Scientist: The target is a reverse transcriptase-like protein from Bacillales, possibly just one domain of it, and the binder is a nanobody.

Target sequence: MEVFVDGASAGNPGPSGAGIVLKAEGIYEQFAIPLAVMTNHEAEFIAIKLGLEEAIKKQATLIRLYSDSKVAIEAIHKRHAKNPLFKPHLEAILEMADSFELFFAEWRNVSQNKQADQLARQAIKKQKQPGVK

Starting nanobody: QVQLQESGGGLVQPGGSLRLSCAASGDTSSIKDMGWYRQAPGHQRELVAVKFSAGYTVYTESVKGRFTISRDNARKMVYLQMNSLKPEDTAVYYCNARTRTRGGGYYRVYDYWGQGTQVTVSS

Backbone model:
């Protein structure tokens, strides 16, 4: 199963969202998940965490994770993050990653992750109620 | 080898509650995560909840806020508290344990299953 994820934030910090695309034989699913106010970096970690949760719900056993966050991909490869804001998310990510038979985390540039990026931005829009600002 | 024994299933009215229990025995030191799956007639088995050894938890969407998985690592037990039960929750519920063997940078993952316990939610 291929899992494409993107985290987006409307500010630093700002209202945030996660975009997820699951791709496998007979599977093409998309998720736009509203997040709390946070930075773009934290939203990227949460998007990975939520993407792996969806893969677990699909009972997937072989995972290729794609993200345009070098910070998050490097943290996964190193199995370490110094920033306390990322540590609990990384810990959850690694617990899920270790549960798969095979797990690969790869960086992709933004042009190869467009659908996840669009879903993340859609999730930000869902949070704002029109008429009251 | 791991053996799993479920208990606590039964017949309950809509809105009722049940608590499932699962006891693990055998070579339990290699267990990394434990969980609950369910299968209704004519459907594929689906995840209900899984709890990882460090405490992270995943639920299927239809049970969030109603079901709670808990784990007693010392007793090698996993529990599922099921509240606000609906007819759609009617299924055979299976306990699952997953073991991992480390070697050479790869994990070998094995699944172990209980025999299942029937949960029926009916008016």
């Amino acid at each position: 199963m291929e899992v494409f994820v993107d985290g987006a934030s409307a500010g630093n910090p700002g209202p945030s969202g996660a975009g997820i695309v699951l791709k496998a034989e007979g599977i093409y699913e998309q998720f736009a998940i509203p997040l709390a106010v946070m930075t773009n970096h934290e939203a990227e970690f949460i998007a990975i965490k939520l993407g792996l949760e969806e893969a677990i719900k699909k009972q997937a056993t072989l995972i290729r994770l794609y993200s345009d966050s070098k910070v998050a991909i490097e943290a996964i490869h190193k199995r370490h993050a110094k920033n306390p804001l990322f540590k609990p998310h990384l810990e959850a990510i690694l617990e899920m990653a270790d549960s798969f038979e095979l797990f690969f985390a790869e960086w992709r540039n933004v042009s190869q992750n467009k659908q996840a990026d669009q879903l993340a931005r859609q999730a930000i829009k869902k949070q704002k109620q029109p008429g009251v600002k | 080898q791991v053996q799993l024994q479920e208990s606590g299933g039964g017949l309950v009215q809509p809105g009722g509650s049940l608590r499932l229990s699962c006891a693990a025995s055998g070579d339990t030191s290699s267990i990394k995560d434990m969980g609950w799956y369910r299968q209704a007639p004519g459907h594929q088995r689906e995840l209900v909840a899984v709890k990882f050894s460090a405490g992270y938890t995943v639920y299927t969407e239809s049970v969030k806020g109603r079901f709670t998985i808990s784990r007693d690592n010392a007793r090698k037990m996993v529990y599922l508290q099921m509240n606000s039960l609906k007819p759609e929750d009617t299924a055979v519920y299976y306990c699952n344990a997953r073991t991992r063997t480390r070697g050479g940078g790869y994990y070998r993952v094995y699944d172990y299953w209980g025999q299942g316990t029937q949960v029926t939610v009916s008016s």

Where does the nanobody sit?

Colleague: Across two helical stretches of the target, Lys49 to Lys57 and Ala92 to Ser99, and the loops following them. Numbering is sequential along each chain, with no antibody scheme. All structures and binding effects here are computed estimates that experiments would have to confirm.

Scientist: Is binding tighter or looser after V58K, in the nanobody's CDR2?

Colleague: Much looser, by prediction. Val58 rests against the target's Glu53, Ile56 and Lys57, and with lysine no reliable pose emerges. A long, charged side chain probably fits poorly beside Ile56 and Lys57.

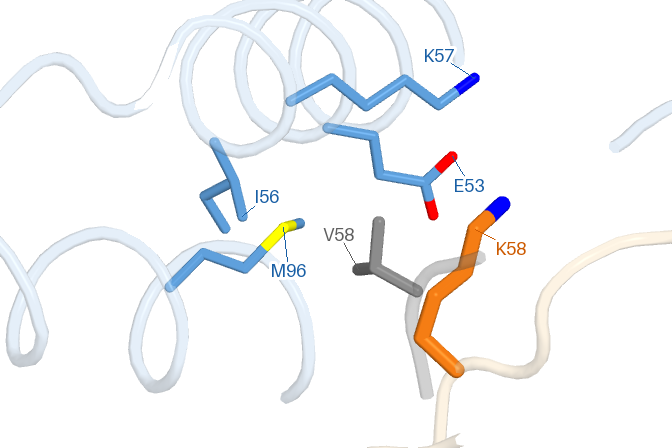
V58K near target Glu53, Ile56, Lys57 and Met96, with the old side chain gray, the new one orange and target residues blue. These views use one predicted model apiece and draw its polar contacts as dashes; the discussion ignores those that don't recur across predictions.

Scientist: Imagine a candidate differing from the start only by Y56W, also in CDR2. How does its affinity compare?

Colleague: Predicted affinity is far lower. Tryptophan keeps tyrosine's hydrogen bonds to the target's Glu53 and Glu95 and its contacts with Lys49, Ala92 and Met96, but stops packing against Glu53. The larger ring may fit less snugly.

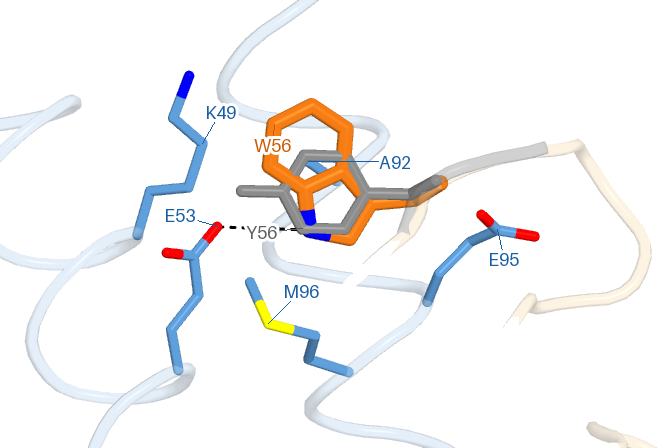
Y56W among target Lys49, Glu53, Ala92, Glu95 and Met96.

Scientist: Do G55A and V58I together in CDR2 make a stronger binder or a weaker one?

Colleague: A weaker one, as modelled. Ile58 adds the target's Met96, but position 55 loses its faint touch on Glu95, which also loses packing from binder Ala54 and a hydrogen bond from Tyr56's backbone. Replacing a flexible glycine may distort the loop, though either substitution could be responsible.

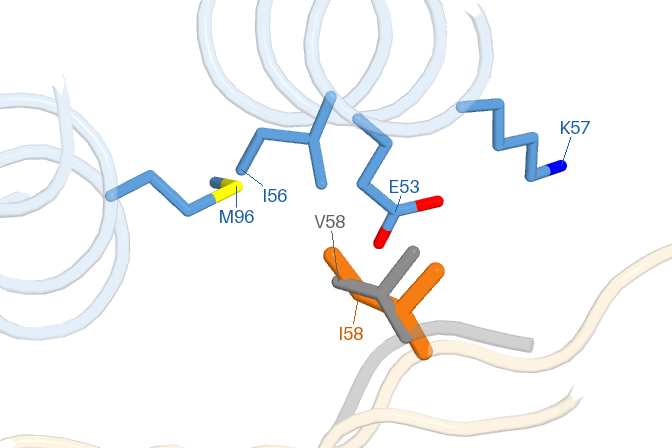
V58I beside target Glu53, Ile56, Lys57 and Met96.

Scientist: Tell me whether A54Y with Y56F affects binding.

Colleague: It seems to: predicted binding weakens sharply. Position 54 leaves the target's Glu95 and takes over Tyr56's partners Glu53, Ala92 and Met96, while Phe56 lies against Glu53, Ile56 and Lys57. Framework contacts with target Gln59 and Lys57 disappear, suggesting that the whole nanobody shifts.

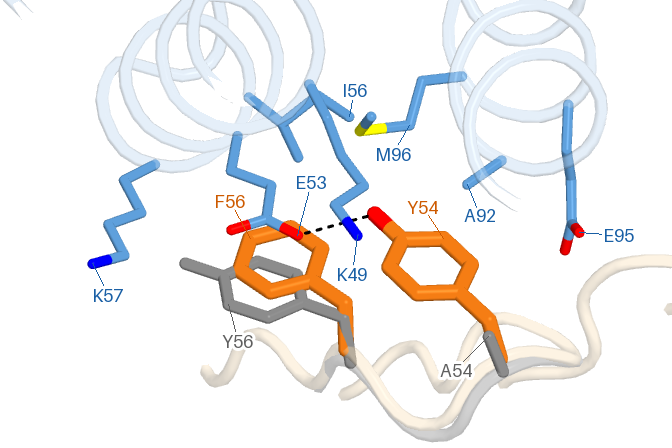
A54Y and Y56F near target Glu53, Ile56, Ala92 and Met96, with the old binder laid onto the new pose.

Scientist: Is the V58E candidate a poorer binder than the best design so far?

Colleague: Yes, much poorer in the predictions, so the starting design stays. As with lysine, valine's packing gives way to an uncertain pose. This spot apparently tolerates neither charge.

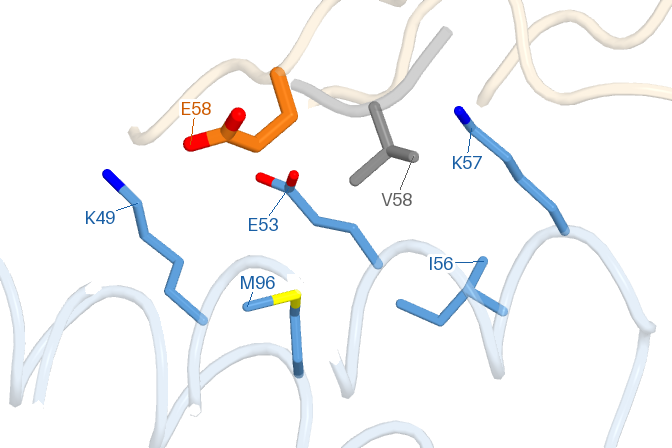
V58E near target Lys49, Glu53, Ile56 and Lys57.

Scientist: How would A54R change engagement with the target?

Colleague: It strengthens predicted engagement and is carried forward. Like alanine, arginine lies against the target's Glu95 and hydrogen-bonds to it through the backbone, so the contacts don't explain the gain. A positive charge may suit this acidic patch.

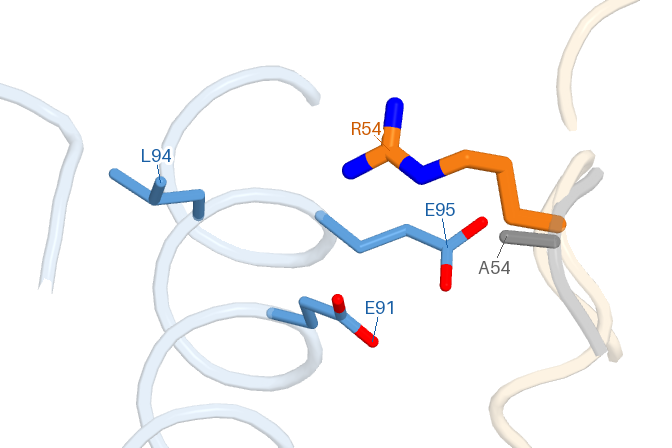
A54R beside target Glu91, Leu94 and Glu95.

Scientist: On that new background, tighter or looser after Y56K?

Colleague: Far looser, as computed. Lysine forms a salt bridge with the target's Glu53 but loses Lys49, while binder Glu61 pairs with target Lys57. The new charge pairs apparently cannot replace the fit of tyrosine's ring.

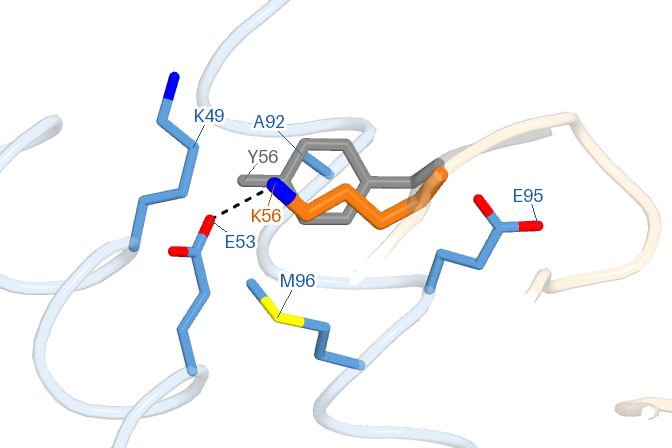
Y56K among target Lys49, Glu53, Ala92, Glu95 and Met96.

Scientist: Suppose V58K comes with V109H, in CDR3. How does affinity compare?

Colleague: It is expected to be much lower. Val58 touches the target's Glu53 and Lys57, and Val109 its Glu101, but the candidate cannot be placed reliably. V58K does that alone, so this says little about histidine.

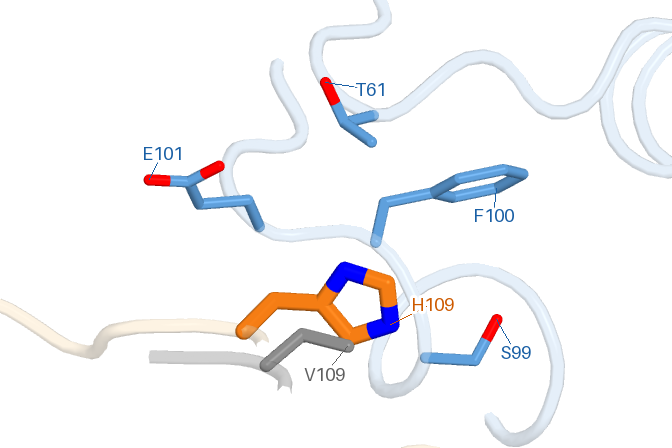
V109H near target Thr61, Ser99, Phe100 and Glu101.

Scientist: Stronger or weaker with D33F in CDR1 and R100K in CDR3?

Colleague: Stronger, by prediction, and both are kept. Phe33 packs against the target's Ser99, which aspartate only grazed. Lys100 gives up arginine's packing on target Asp98 but bonds to the backbone of Phe100 as well as Asp98. Binder Tyr37 and Arg98 gain bonds to the target backbone and Lys32 reaches Ser99, although Arg45 loses its bond to Gln59. Neither substitution can be credited alone.

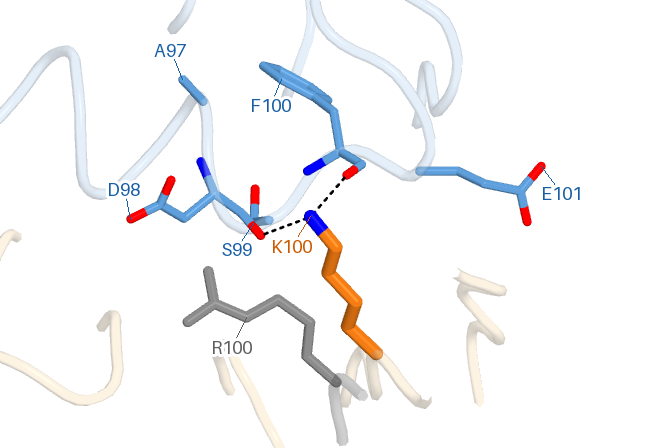
R100K beside target Asp98, Ser99, Phe100 and Glu101.

Scientist: Does R54Y with R98N, in CDR3, affect binding?

Colleague: It seems to: modelled binding weakens. In the best design so far, Arg54 forms salt bridges with the target's Glu95 and Asp98, and Arg98 bonds to the backbone of Gln59, Ala60 and Ser99. Tyrosine loses those bridges, and the short asparagine only brushes Ser99. Either loss could matter.

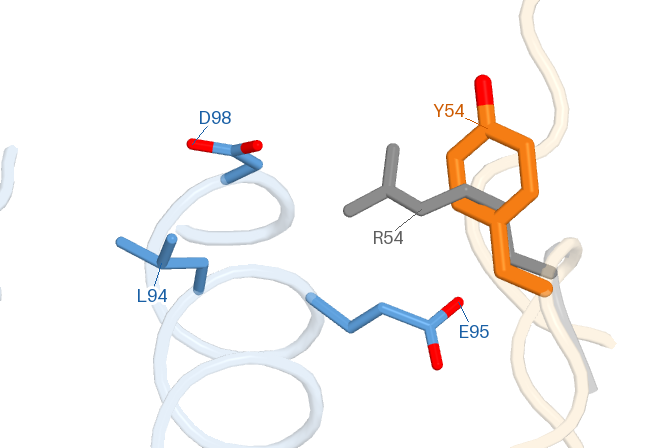
R54Y beside target Leu94, Glu95 and Asp98.

Scientist: Does Y59L, in CDR2, give a poorer binder?

Colleague: No, a predicted equivalent, and it isn't adopted. Tyr59 only skims the target's Lys57 and leucine makes no lasting contact, so there is probably little to lose.

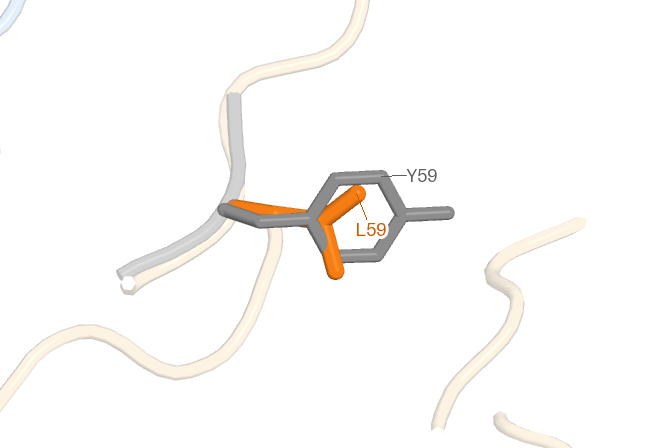
Y59L, with no target residue close enough to be drawn.

Scientist: How would F52R and S53W, in CDR2, change engagement?

Colleague: They greatly weaken predicted engagement, leaving no trustworthy pose. Phe52 nestles against the target's Ile56, Glu95, Met96 and Ser99, whereas Ser53 hardly meets Glu95. Putting a charge against that partly hydrophobic patch is plausibly costly, though tryptophan's bulk may contribute.

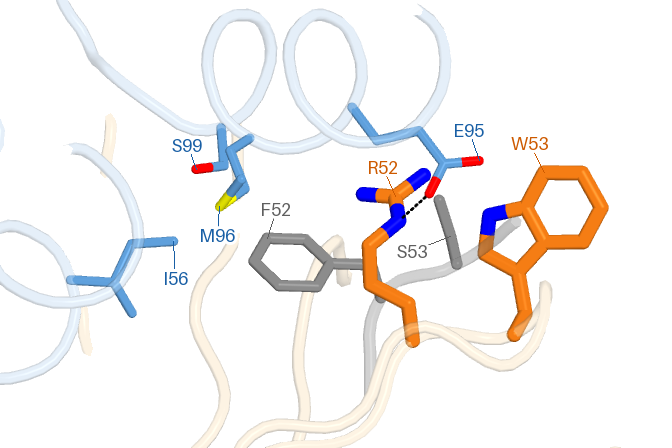
F52R and S53W near target Ile56, Glu95, Met96 and Ser99.

Scientist: Tighter or looser after R54K and V109K?

Colleague: Much looser, the predictions say. Lys54 keeps the charge but not arginine's salt bridges. Lys109 still touches the target's Thr61 and Glu101 but loses valine's backbone bond to Glu101. Binder Tyr37 and Arg98 lose hydrogen bonds too, and new CDR3 packing apparently doesn't compensate.

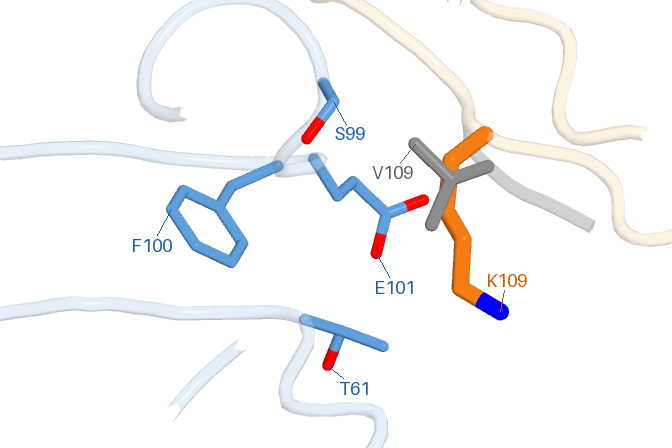
V109K near target Thr61, Ser99, Phe100 and Glu101.

Scientist: Picture V58L with T99V, in CDR3. How does affinity compare?

Colleague: Computed affinity is roughly unchanged, and neither is kept. Val58 now touches only the target's Glu53, and leucine adds Ile56 without evident benefit. Binder position 99 makes no consistent contact either way.

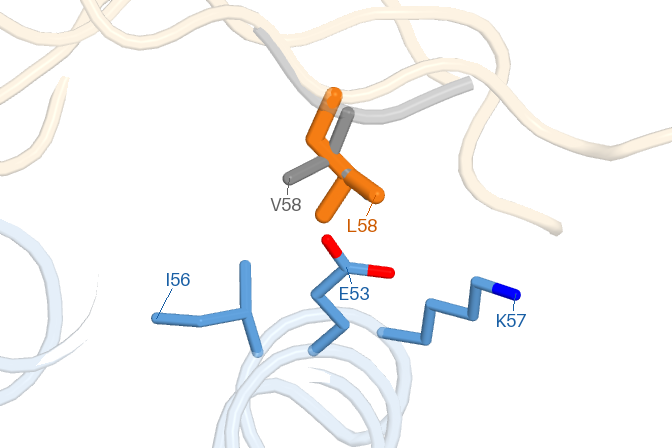
V58L beside target Glu53, Ile56 and Lys57.

Scientist: Which describes R98K with D111N, both in CDR3: stronger or weaker?

Colleague: Weaker, as modelled. Lys98 still bonds to the target backbone at Ser99 but loses Gln59 and Ala60, and Asn111 loses aspartate's slight touch on Gln59. Binder Tyr37's hydrogen bond and Trp113's packing also go. Arginine's broad guanidinium group probably spans backbone oxygens that lysine cannot, though its effect isn't isolated.

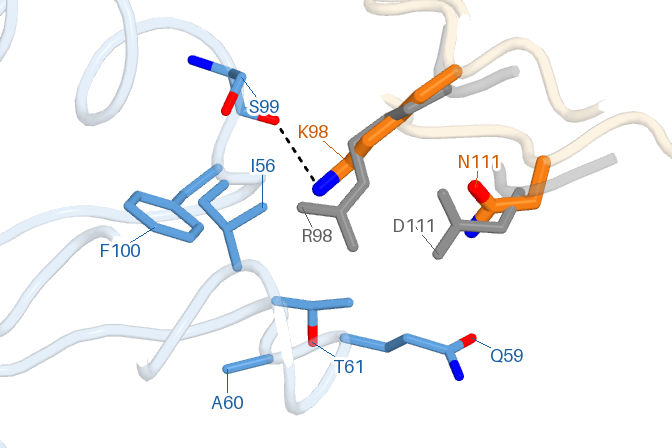
R98K and D111N near target Gln59, Ala60, Thr61 and Ser99.

Scientist: Tell me whether K32R, in CDR1, with V58L affects binding.

Colleague: It doesn't appear to in the predictions, so neither is adopted. Arg32 meets the target's Ser99 as lysine does, and Leu58 again adds Ile56. Both preserve the side chain's character, which may be why they are tolerated.

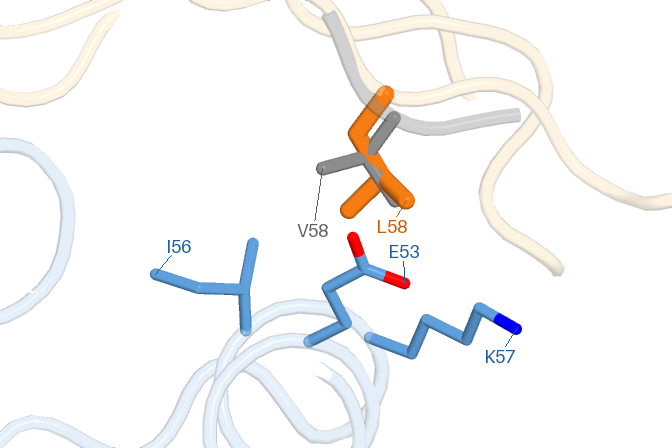
V58L near target Glu53, Ile56 and Lys57.

Scientist: How would R54A with T101S, in CDR3, change engagement?

Colleague: Predicted engagement stays about the same, and the best design so far stands. Ala54 keeps the backbone bond to the target's Glu95 but loses the packing and salt bridges, while binder position 101 has no stable contact before or after. Alanine also removes a positive charge near target Arg79, which may offset the loss. Arginine's earlier advantage seems to depend on context.

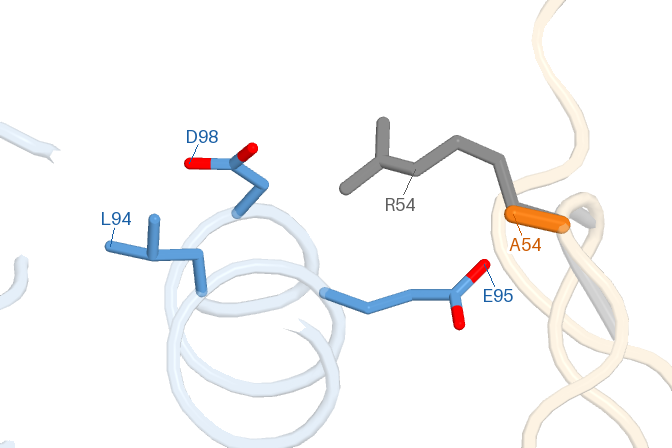
R54A beside target Leu94, Glu95 and Asp98.

Scientist: Which design is best overall?

Colleague: The one carrying D33F, A54R and R100K. It is predicted to bind far better than the start, with a confidently modelled interface.

Final nanobody: QVQLQESGGGLVQPGGSLRLSCAASGDTSSIKFMGWYRQAPGHQRELVAVKFSRGYTVYTESVKGRFTISRDNARKMVYLQMNSLKPEDTAVYYCNARTKTRGGGYYRVYDYWGQGTQVTVSS

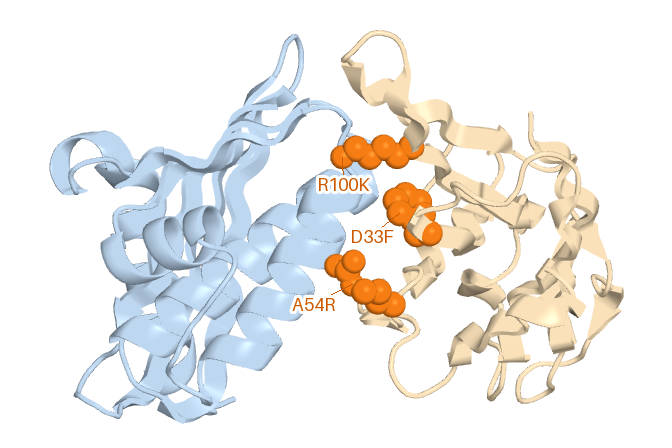
The final complex, target pale blue and binder pale orange, with the side chains changed by D33F, A54R and R100K as orange spheres.

Scientist: So what does this target want from a binder?

Colleague: The predictions favor aromatic packing on its helices: binder Phe52 against target Ile56 and Met96, and Tyr56 bonding to Glu53, with an aliphatic valine or leucine at 58. They also favor long hydrogen-bond donors, binder Arg98 and Lys100, reaching the target backbone around the helix ends, together with Phe33 against Ser99. Binder Tyr37 and Val109 add support, while Arg54 suits the acidic patch but looks dispensable in the final design.

They argue against either charge at binder position 58, and against tryptophan or lysine at 56. Replacing Phe52, Gly55, Arg98 or Val109 also looks risky, though that evidence comes only from paired substitutions.